Scientist: The target is a putative transcriptional regulator from Bacteroides thetaiotaomicron, possibly just one domain of it: MKDSTLQKLIDDLQQAVHTFFCTIDTGYVYPDEISGINHDIYSQINKLYDRQEEVMTTDQEAALCLALLMGYSVSMYANPEDEEKRKSVLVHSHRVLNSLPSSSLKHQLQDQLLKME

The starting binder is a nanobody, numbered sequentially along its chain: QVQLQESGGGLVQAGGSLRLSCAASGNTFNIVYSGWYRQAPGKEREFVASIIKSGATEYADSVKGRFTISRDNAKNTVYLQMNSLKPEDTAVYYCAVLKKELGGTPTLDSYWGQGTQVTVSS

Folding the sequences together gives this model.
Amino acid sequence: MKDSTLQKLIDDLQQAVHTFFCTIDTGYVYPDEISGINHDIYSQINKLYDRQEEVMTTDQEAALCLALLMGYSVSMYANPEDEEKRKSVLVHSHRVLNSLPSSSLKHQLQDQLLKME
Amino acid sequence: QVQLQESGGGLVQAGGSLRLSCAASGNTFNIVYSGWYRQAPGKEREFVASIIKSGATEYADSVKGRFTISRDNAKNTVYLQMNSLKPEDTAVYYCAVLKKELGGTPTLDSYWGQGTQVTVSS
């Protein structure tokens, strides 16, 4: 139950970032939705961040880090406290990356880290 | 790498007007979103206005009808015309852009200016 809820938060944040990118890239959707989608991403970042200690596996931990980094890369809703959180996730991501075997997930996390650093 | 510089802030009486500018320099290719955000002391940063590559605009409810965002692509500059200013508009105003980064899976990166102070006296 709790594990499926954490996994859903991970998946939802990744999907929200993808949706935001597609919305911006195509320009098709109504403009009023862009800020709402971005604000929702901020809410999802905070929800997932607050539950990061619930990870059960290294793969889930890596997926959580990836989702948070994706969220931070596009979020336009931030305050000084959020910069500290973002930095802590960057550090956490590097640690997880070192323990991951070669995989699509590892490559995605590496790519995301390179783009943010 | 994109650098953003805001200008045009200052002190103004309620009911007055200001025009903010955000000049982008550096590698400005693939900027797909430009926006203005503001943050008052002790409050969360909040959305004010945005313009995307297609030219579509969006405004926060609190500024609709008073503020207008516009863009000059030749100058790589985004503007925020602020009319009928209220004391509640007092904040540091930040310019931000999202730049599309190509590669395997395309991503967006955000770049922020340092902010310009707007103070509206009653």
């Amino acid at each position: 139950m709790k594990d499926s809820t954490l996994q859903k938060l991970i998946d939802d944040l990744q999907q929200a970032v993808h949706t935001f990118f597609c919305t911006i890239d195509t320009g098709y959707v109504y403009p009023d939705e862009i800020s709402g989608i971005n604000h929702d991403i901020y809410s999802q970042i905070n929800k997932l961040y607050d539950r990061q200690e619930e990870v059960m596996t290294t793969d889930q931990e890596a997926a959580l880090c990836l989702a948070l980094l994706m969220g931070y890369s596009v979020s336009m809703y931030a305050n000084p406290e959020d910069e500290e959180k973002r930095k802590s996730v960057l550090v956490h991501s590097h640690r997880v990356l070192n323990s991951l075997p070669s995989s699509s997930l590892k490559h995605q996390l590496q790519d995301q880290l390179l783009k943010m650093e | 790498q994109v650098q953003l510089q805001e200008s045009g802030g200052g002190l103004v009486q309620a009911g007055g007007s200001l025009r903010l500018s955000c000049a982008a320099s550096g590698n400005t290719f693939n900027i797909v979103y430009s926006g203005w955000y503001r943050q008052a002391p002790g409050k969360e940063r909040e959305f004010v206005a945005s313009i995307i590559k297609s030219g579509a605009t969006e405004y926060a409810d609190s500024v609709k009808g008073r503020f207008t965002i516009s863009r000059d692509n030749a100058k790589n500059t985004v503007y925020l015309q602020m009319n009928s200013l209220k004391p509640e508009d007092t904040a540091v105003y930040y310019c931000a852009v999202l730049k599309k980064e190509l590669g395997g899976t395309p991503t967006l990166d955000s770049y922020w200016g340092q902010g310009t102070q707007v103070t509206v006296s009653s």

How does it sit?

Colleague: Every structure and change in binding here is computed, not measured. The binder's CDR3 lies across a hydrophobic patch, with L98, P106 and L108 covering the target's F20, F21 and V74 between them. The target's M76 nestles among the binder's Y33, Y37, A96, L98 and W112. Binder K100 forms a salt bridge with target D25, while CDR2 meets the target around P31 to S35.

Scientist: Binder S110, in CDR3, makes a backbone-to-backbone hydrogen bond with target S73. What's the verdict on S110→Y?

Colleague: Unfavorable: weaker predicted binding. The mutant has no reliable pose, though I suspect a tyrosine ring is too bulky so close to the target's backbone.

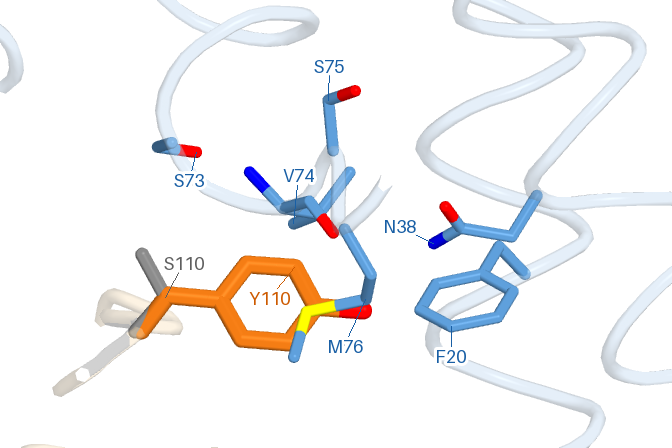
S110→Y overlaid on the earlier pose near target S73, V74, S75 and M76, with the old side chain gray, the new one orange and target residues blue. The close-ups each come from a single predicted structure, whose polar contacts are dashed; the text counts only contacts that most of the models share.

Scientist: In the binder, CDR1's V32 rests on target I24. CDR2's E58 lies against target P31 and the like-charged D32, and hydrogen-bonds to S35. How is binding affected by V32→G + E58→D?

Colleague: Negatively, in the prediction, and the complex becomes uncertain. Glycine removes a hydrophobic side chain and aspartate shortens the reach toward S35, but I can't separate their effects.

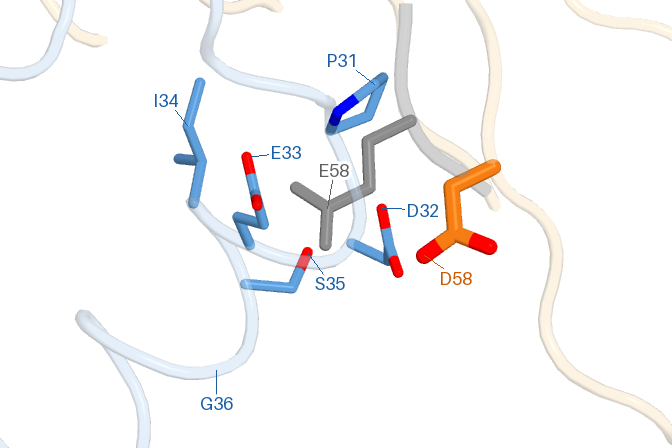
E58→D beside target P31, D32, I34 and S35.

Scientist: Binder A96 touches target M76, and P106 touches target F21. Would swapping the parent sequence for A96→M + P106→Y improve binding?

Colleague: No, it's a predicted setback, with no dependable placement. Methionine may crowd M76, or losing proline may loosen CDR3.

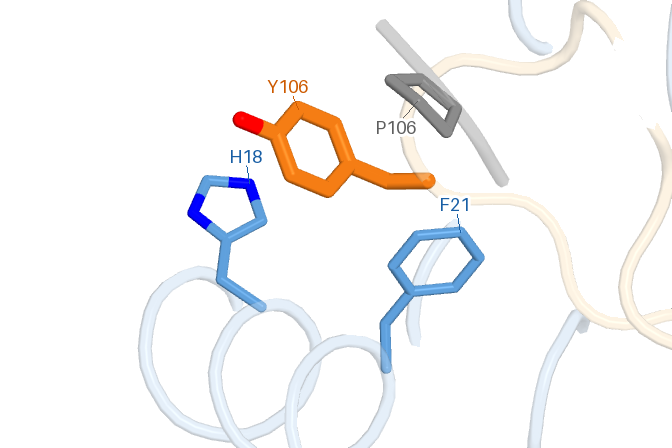
P106→Y with target H18 and F21.

Scientist: Binder T57 only grazes target P31, and E58 still bonds to S35. What's the verdict on T57→S + E58→Y?

Colleague: Unfavorable: binding is expected to weaken. Tyrosine would remove the charge clash with D32, but might fit poorly there. With paired substitutions and no trustworthy pose, that's conjecture.

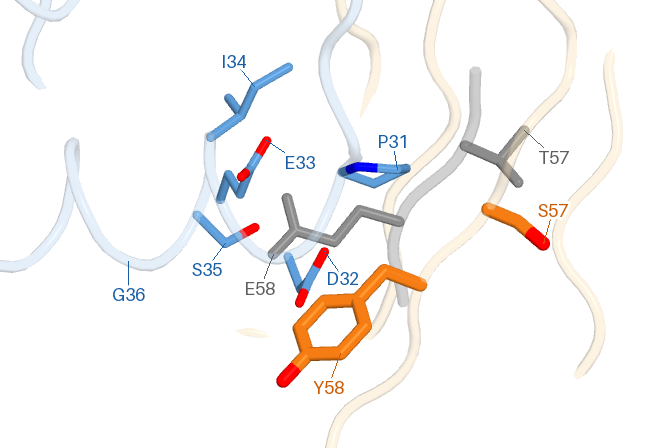
T57→S + E58→Y near target P31, D32 and S35.

Scientist: Back to binder S110 and its backbone bond to target S73. How does S110→D affect binding?

Colleague: Negatively, and by a large predicted margin. The pose is unresolved, but a carboxylate facing the target's backbone carbonyls would be repelled and have no hydrogen to donate.

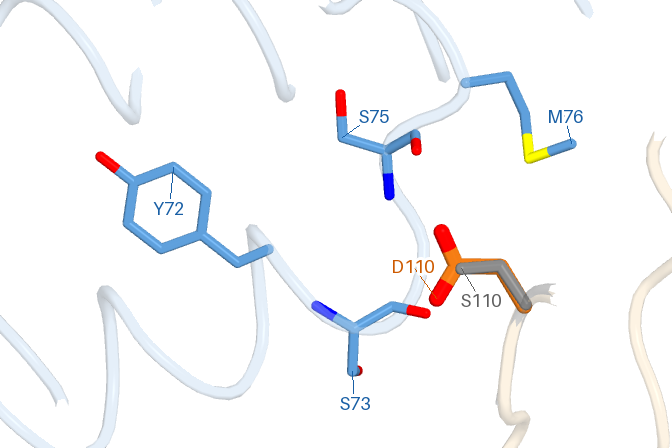
S110→D overlaid on the earlier pose beside target Y72, S73, S75 and M76.

Scientist: Binder L108 sits against target F20, F21 and V74, its backbone bonded to S73, while E58 meets P31, D32 and S35. Would E58→D + L108→F improve on the parent sequence?

Colleague: No, the prediction is a setback, without a settled pose. Phenylalanine may be too large for leucine's niche, though the aspartate could also contribute.

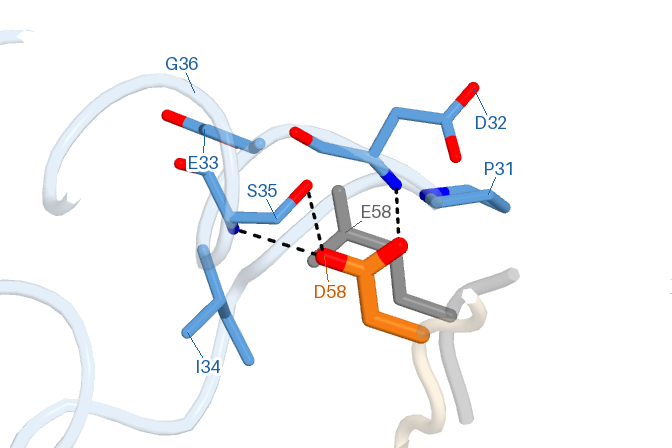
E58→D against the target stretch from P31 to G36.

Scientist: Binder T107, in CDR3, just brushes target F21 and K115. What's the verdict on T107→R?

Colleague: Favorable: stronger predicted binding, so this becomes the parent sequence. Arginine lies along K115 despite their like charges. Binder V32, R45 and L98 gain contacts with target D25, A78 and I24 respectively, while E58 loses its packing against S35. The longer side chain probably buries enough surface to outweigh the repulsion.

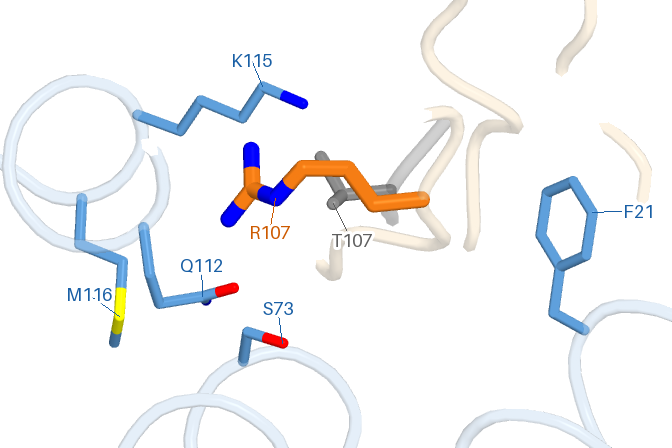
T107→R among target F21, Q112, K115 and M116.

Scientist: Binder L108 now touches target I24 as well as F20, F21 and V74. How is binding affected by L108→V?

Colleague: Negatively, as modelled. Valine keeps the others but falls short of V74, and binder R45 and F47 lose contacts with target A78 and Y77. Leucine's length seems necessary to span the patch.

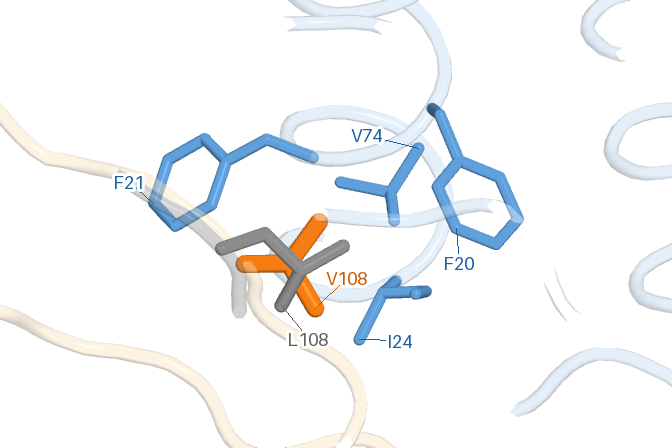
L108→V facing target F20, F21, I24 and V74.

Scientist: Binder K100 pairs with target D25 and hydrogen-bonds to the backbone of F21, beside the patch L108 fills. Would K100→Y + L108→S be an improvement?

Colleague: No, a major predicted setback, with no credible pose. Giving up a salt bridge and a hydrophobic anchor together could explain it, but I can't apportion the loss.

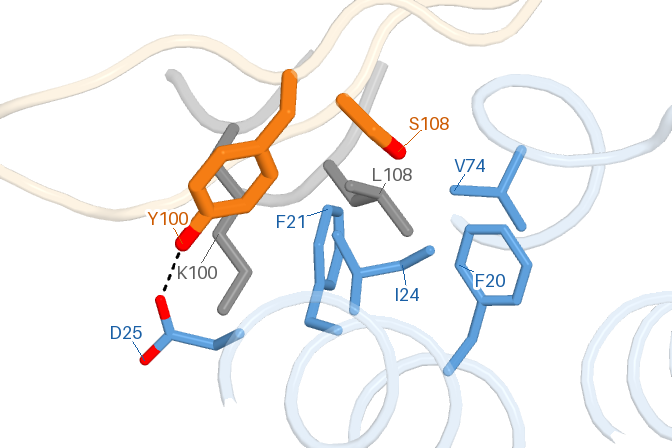
K100→Y + L108→S with target F20, F21, I24, D25 and V74.

Scientist: In the current parent, binder S110 bonds to the backbone of target S73 and touches V74. What's the verdict on S110→N?

Colleague: Favorable: binding is computed to strengthen, and we keep it. Asparagine retains the backbone-to-backbone bond and hydrogen-bonds to the main chain of target Y72, S73 and S75. Like serine, it is compact and can donate hydrogen bonds, which may explain the contrast with bulky tyrosine and charged aspartate.

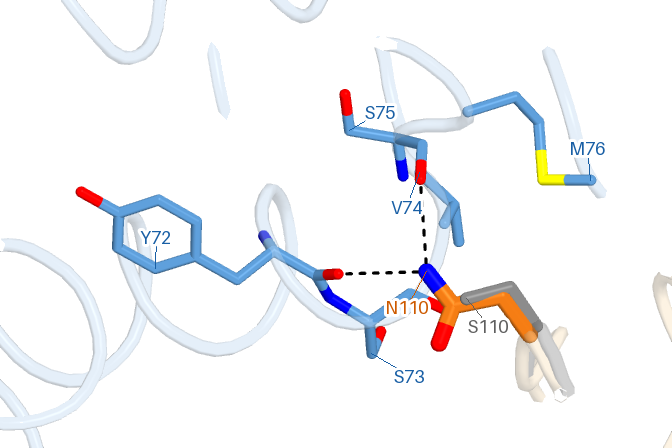
S110→N alongside the target stretch from Y72 to M76.

Scientist: Binder P106 still leans on target F21. How does P106→I affect binding?

Colleague: Negatively, by prediction. Isoleucine touches F21 too, but binder K100 loses its hydrogen bond to that residue's backbone, and binder V32 and A56 lose contact with target D25 and P31. Proline probably helps shape the loop, which also fits the earlier tyrosine mutant.

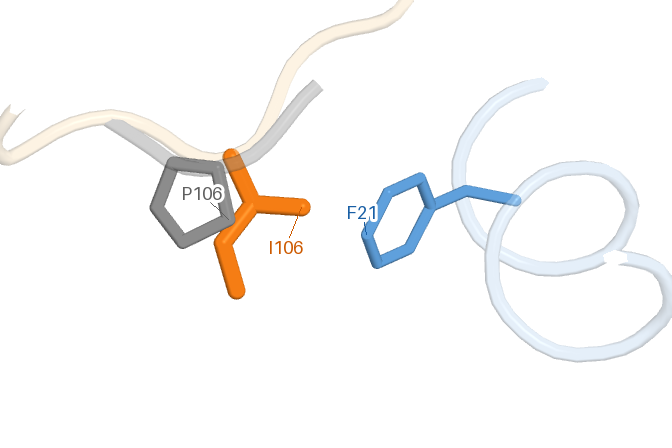
P106→I next to target F21.

Scientist: Binder I52, in CDR2, contacts target I34, while D109, in CDR3, hardly reaches target S73. Would I52→V + D109→L improve on the parent sequence?

Colleague: Yes, a predicted improvement, and both carry forward. Valine only skims I34, but leucine settles against target K115. Binder E101 also reaches K115, and R107 now touches target M70 and hydrogen-bonds to Q112. Leucine may suit lysine's hydrocarbon stem, though this pair alone can't assign credit.

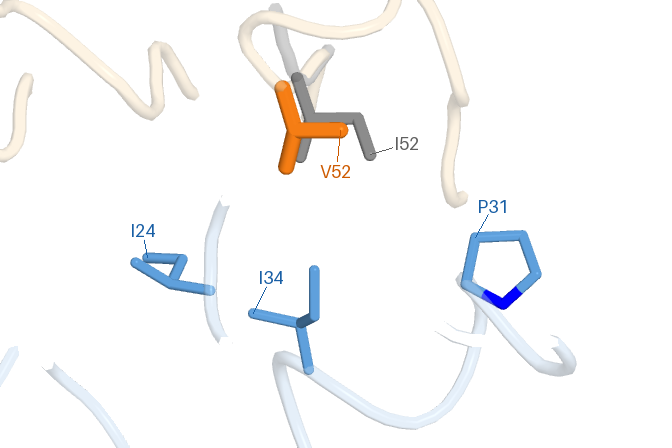
I52→V near target I24, P31 and I34.

Scientist: Binder L98 sits among target F20, V74 and M76. What's the verdict on L98→R?

Colleague: Unfavorable: far weaker predicted binding, and no convincing pose. Burying a large charged group among those nonpolar side chains is probably costly.

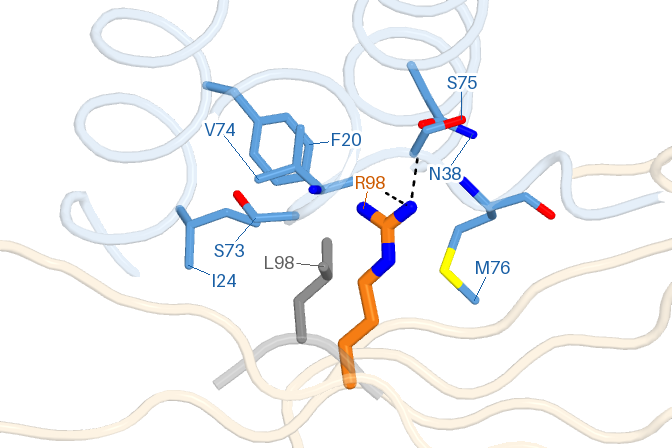
L98→R amid target F20, I24, V74 and M76.

Scientist: Binder E58 contacts target P31, D32 and S35, hydrogen-bonding to the last. T105, in CDR3, bonds through its backbone to target D111 and K115. How is binding affected by E58→D + T105→Y?

Colleague: Positively, in the prediction, making this the new parent. Tyrosine keeps those backbone bonds and lays its ring against target H107, Q108 and D111. Aspartate stays by P31 and D32 but releases S35. The added helix coverage is a plausible cause, although neither substitution appears alone. E58→D evidently can be accommodated, despite the earlier pairs.

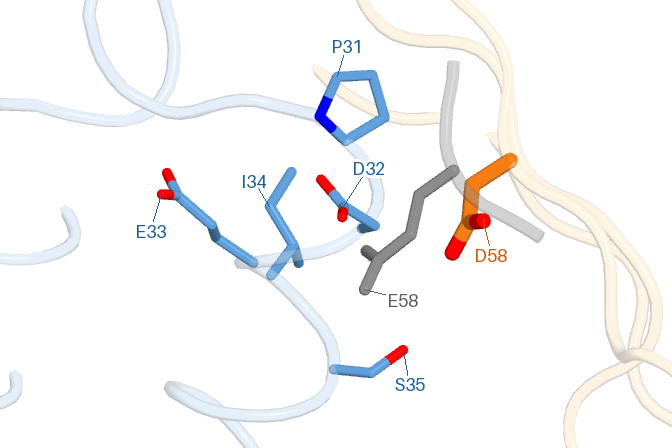
E58→D with target P31, D32, E33, I34 and S35.

Scientist: Binder R107 lies against target M70, Q112 and K115, with a hydrogen bond to Q112. Would R107→K improve binding?

Colleague: No, it's a modelled setback. Lysine gains a salt bridge to target D111, but loses M70 and the Q112 hydrogen bond, and sits near the like-charged K115. Arginine's reach and broad head seem to matter more than positive charge alone.

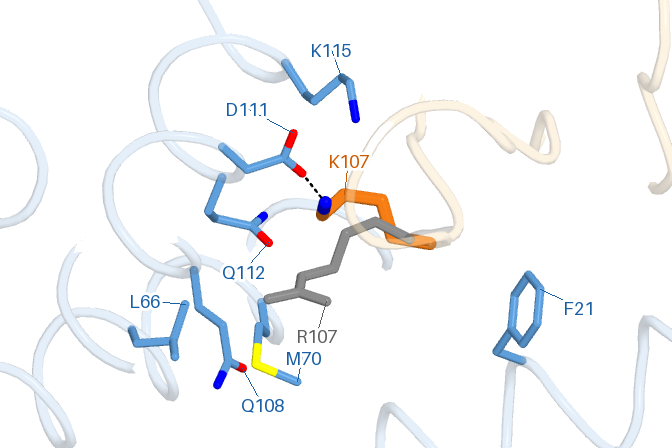
R107→K among target M70, D111, Q112 and K115.

Scientist: Binder L109 rests on target K115. What's the verdict on L109→D?

Colleague: Unfavorable: much weaker binding is predicted. Aspartate forms no salt bridge with K115 and merely grazes S73. Binder E101 loses K115 too, and R45 loses target A78 and N79. This isolated reversal suggests leucine drove the earlier gain alongside I52→V.

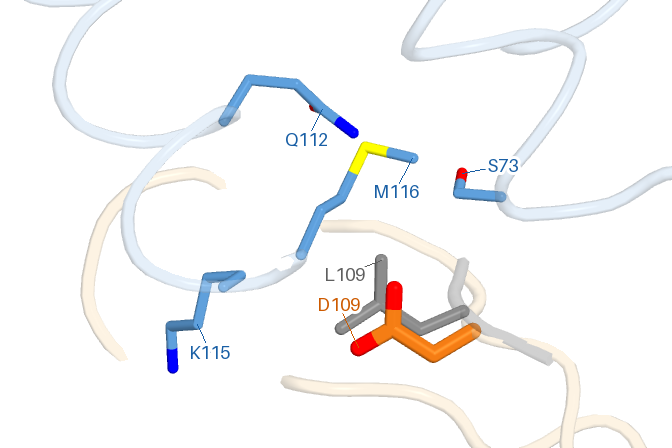
L109→D near target S73, Q112, K115 and M116.

Scientist: Which design comes out best overall?

Colleague: The one carrying I52→V + E58→D + T105→Y + T107→R + D109→L + S110→N. It has a confidently modelled interface and is predicted to bind far better than the starting design: QVQLQESGGGLVQAGGSLRLSCAASGNTFNIVYSGWYRQAPGKEREFVASIVKSGATDYADSVKGRFTISRDNAKNTVYLQMNSLKPEDTAVYYCAVLKKELGGYPRLLNYWGQGTQVTVSS

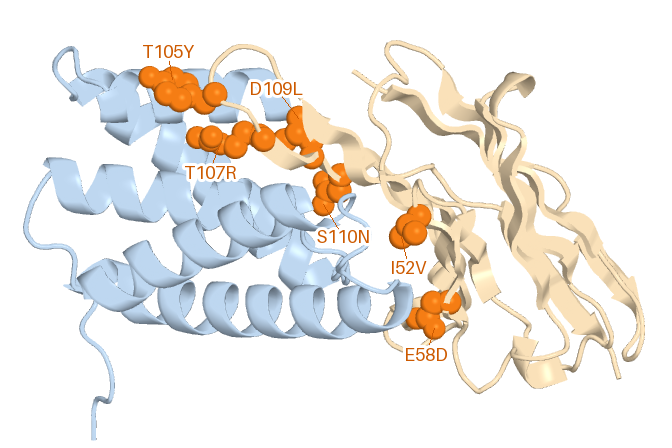
The whole final complex, with the target pale blue, the binder pale orange and side chains that differ from the start as orange spheres.

Scientist: So what does this target want from a binder?

Colleague: The predictions favor an interface carried mainly by CDR3. Leucines at binder positions 98 and 108 cover the target's patch of F20, F21, I24 and V74, with proline at 106 beside them, while Y33, Y37, A96 and W112 surround target M76. Binder position 110 suits a compact hydrogen-bond donor, preferably asparagine, for the target backbone from Y72 to S75.

Along the target helix from H107 to K115, they favor arginine at binder position 107, leucine at 109 and probably tyrosine at 105. Lysine at 100 seems worth keeping for target D25, though it is never replaced alone. They disfavor charge at 98, aspartate at 109 or 110, a bulky ring at 110, a shorter side chain at 108 and replacing the proline at 106. Even beside the target's charged K115, close packing appears to count for more than an opposite charge.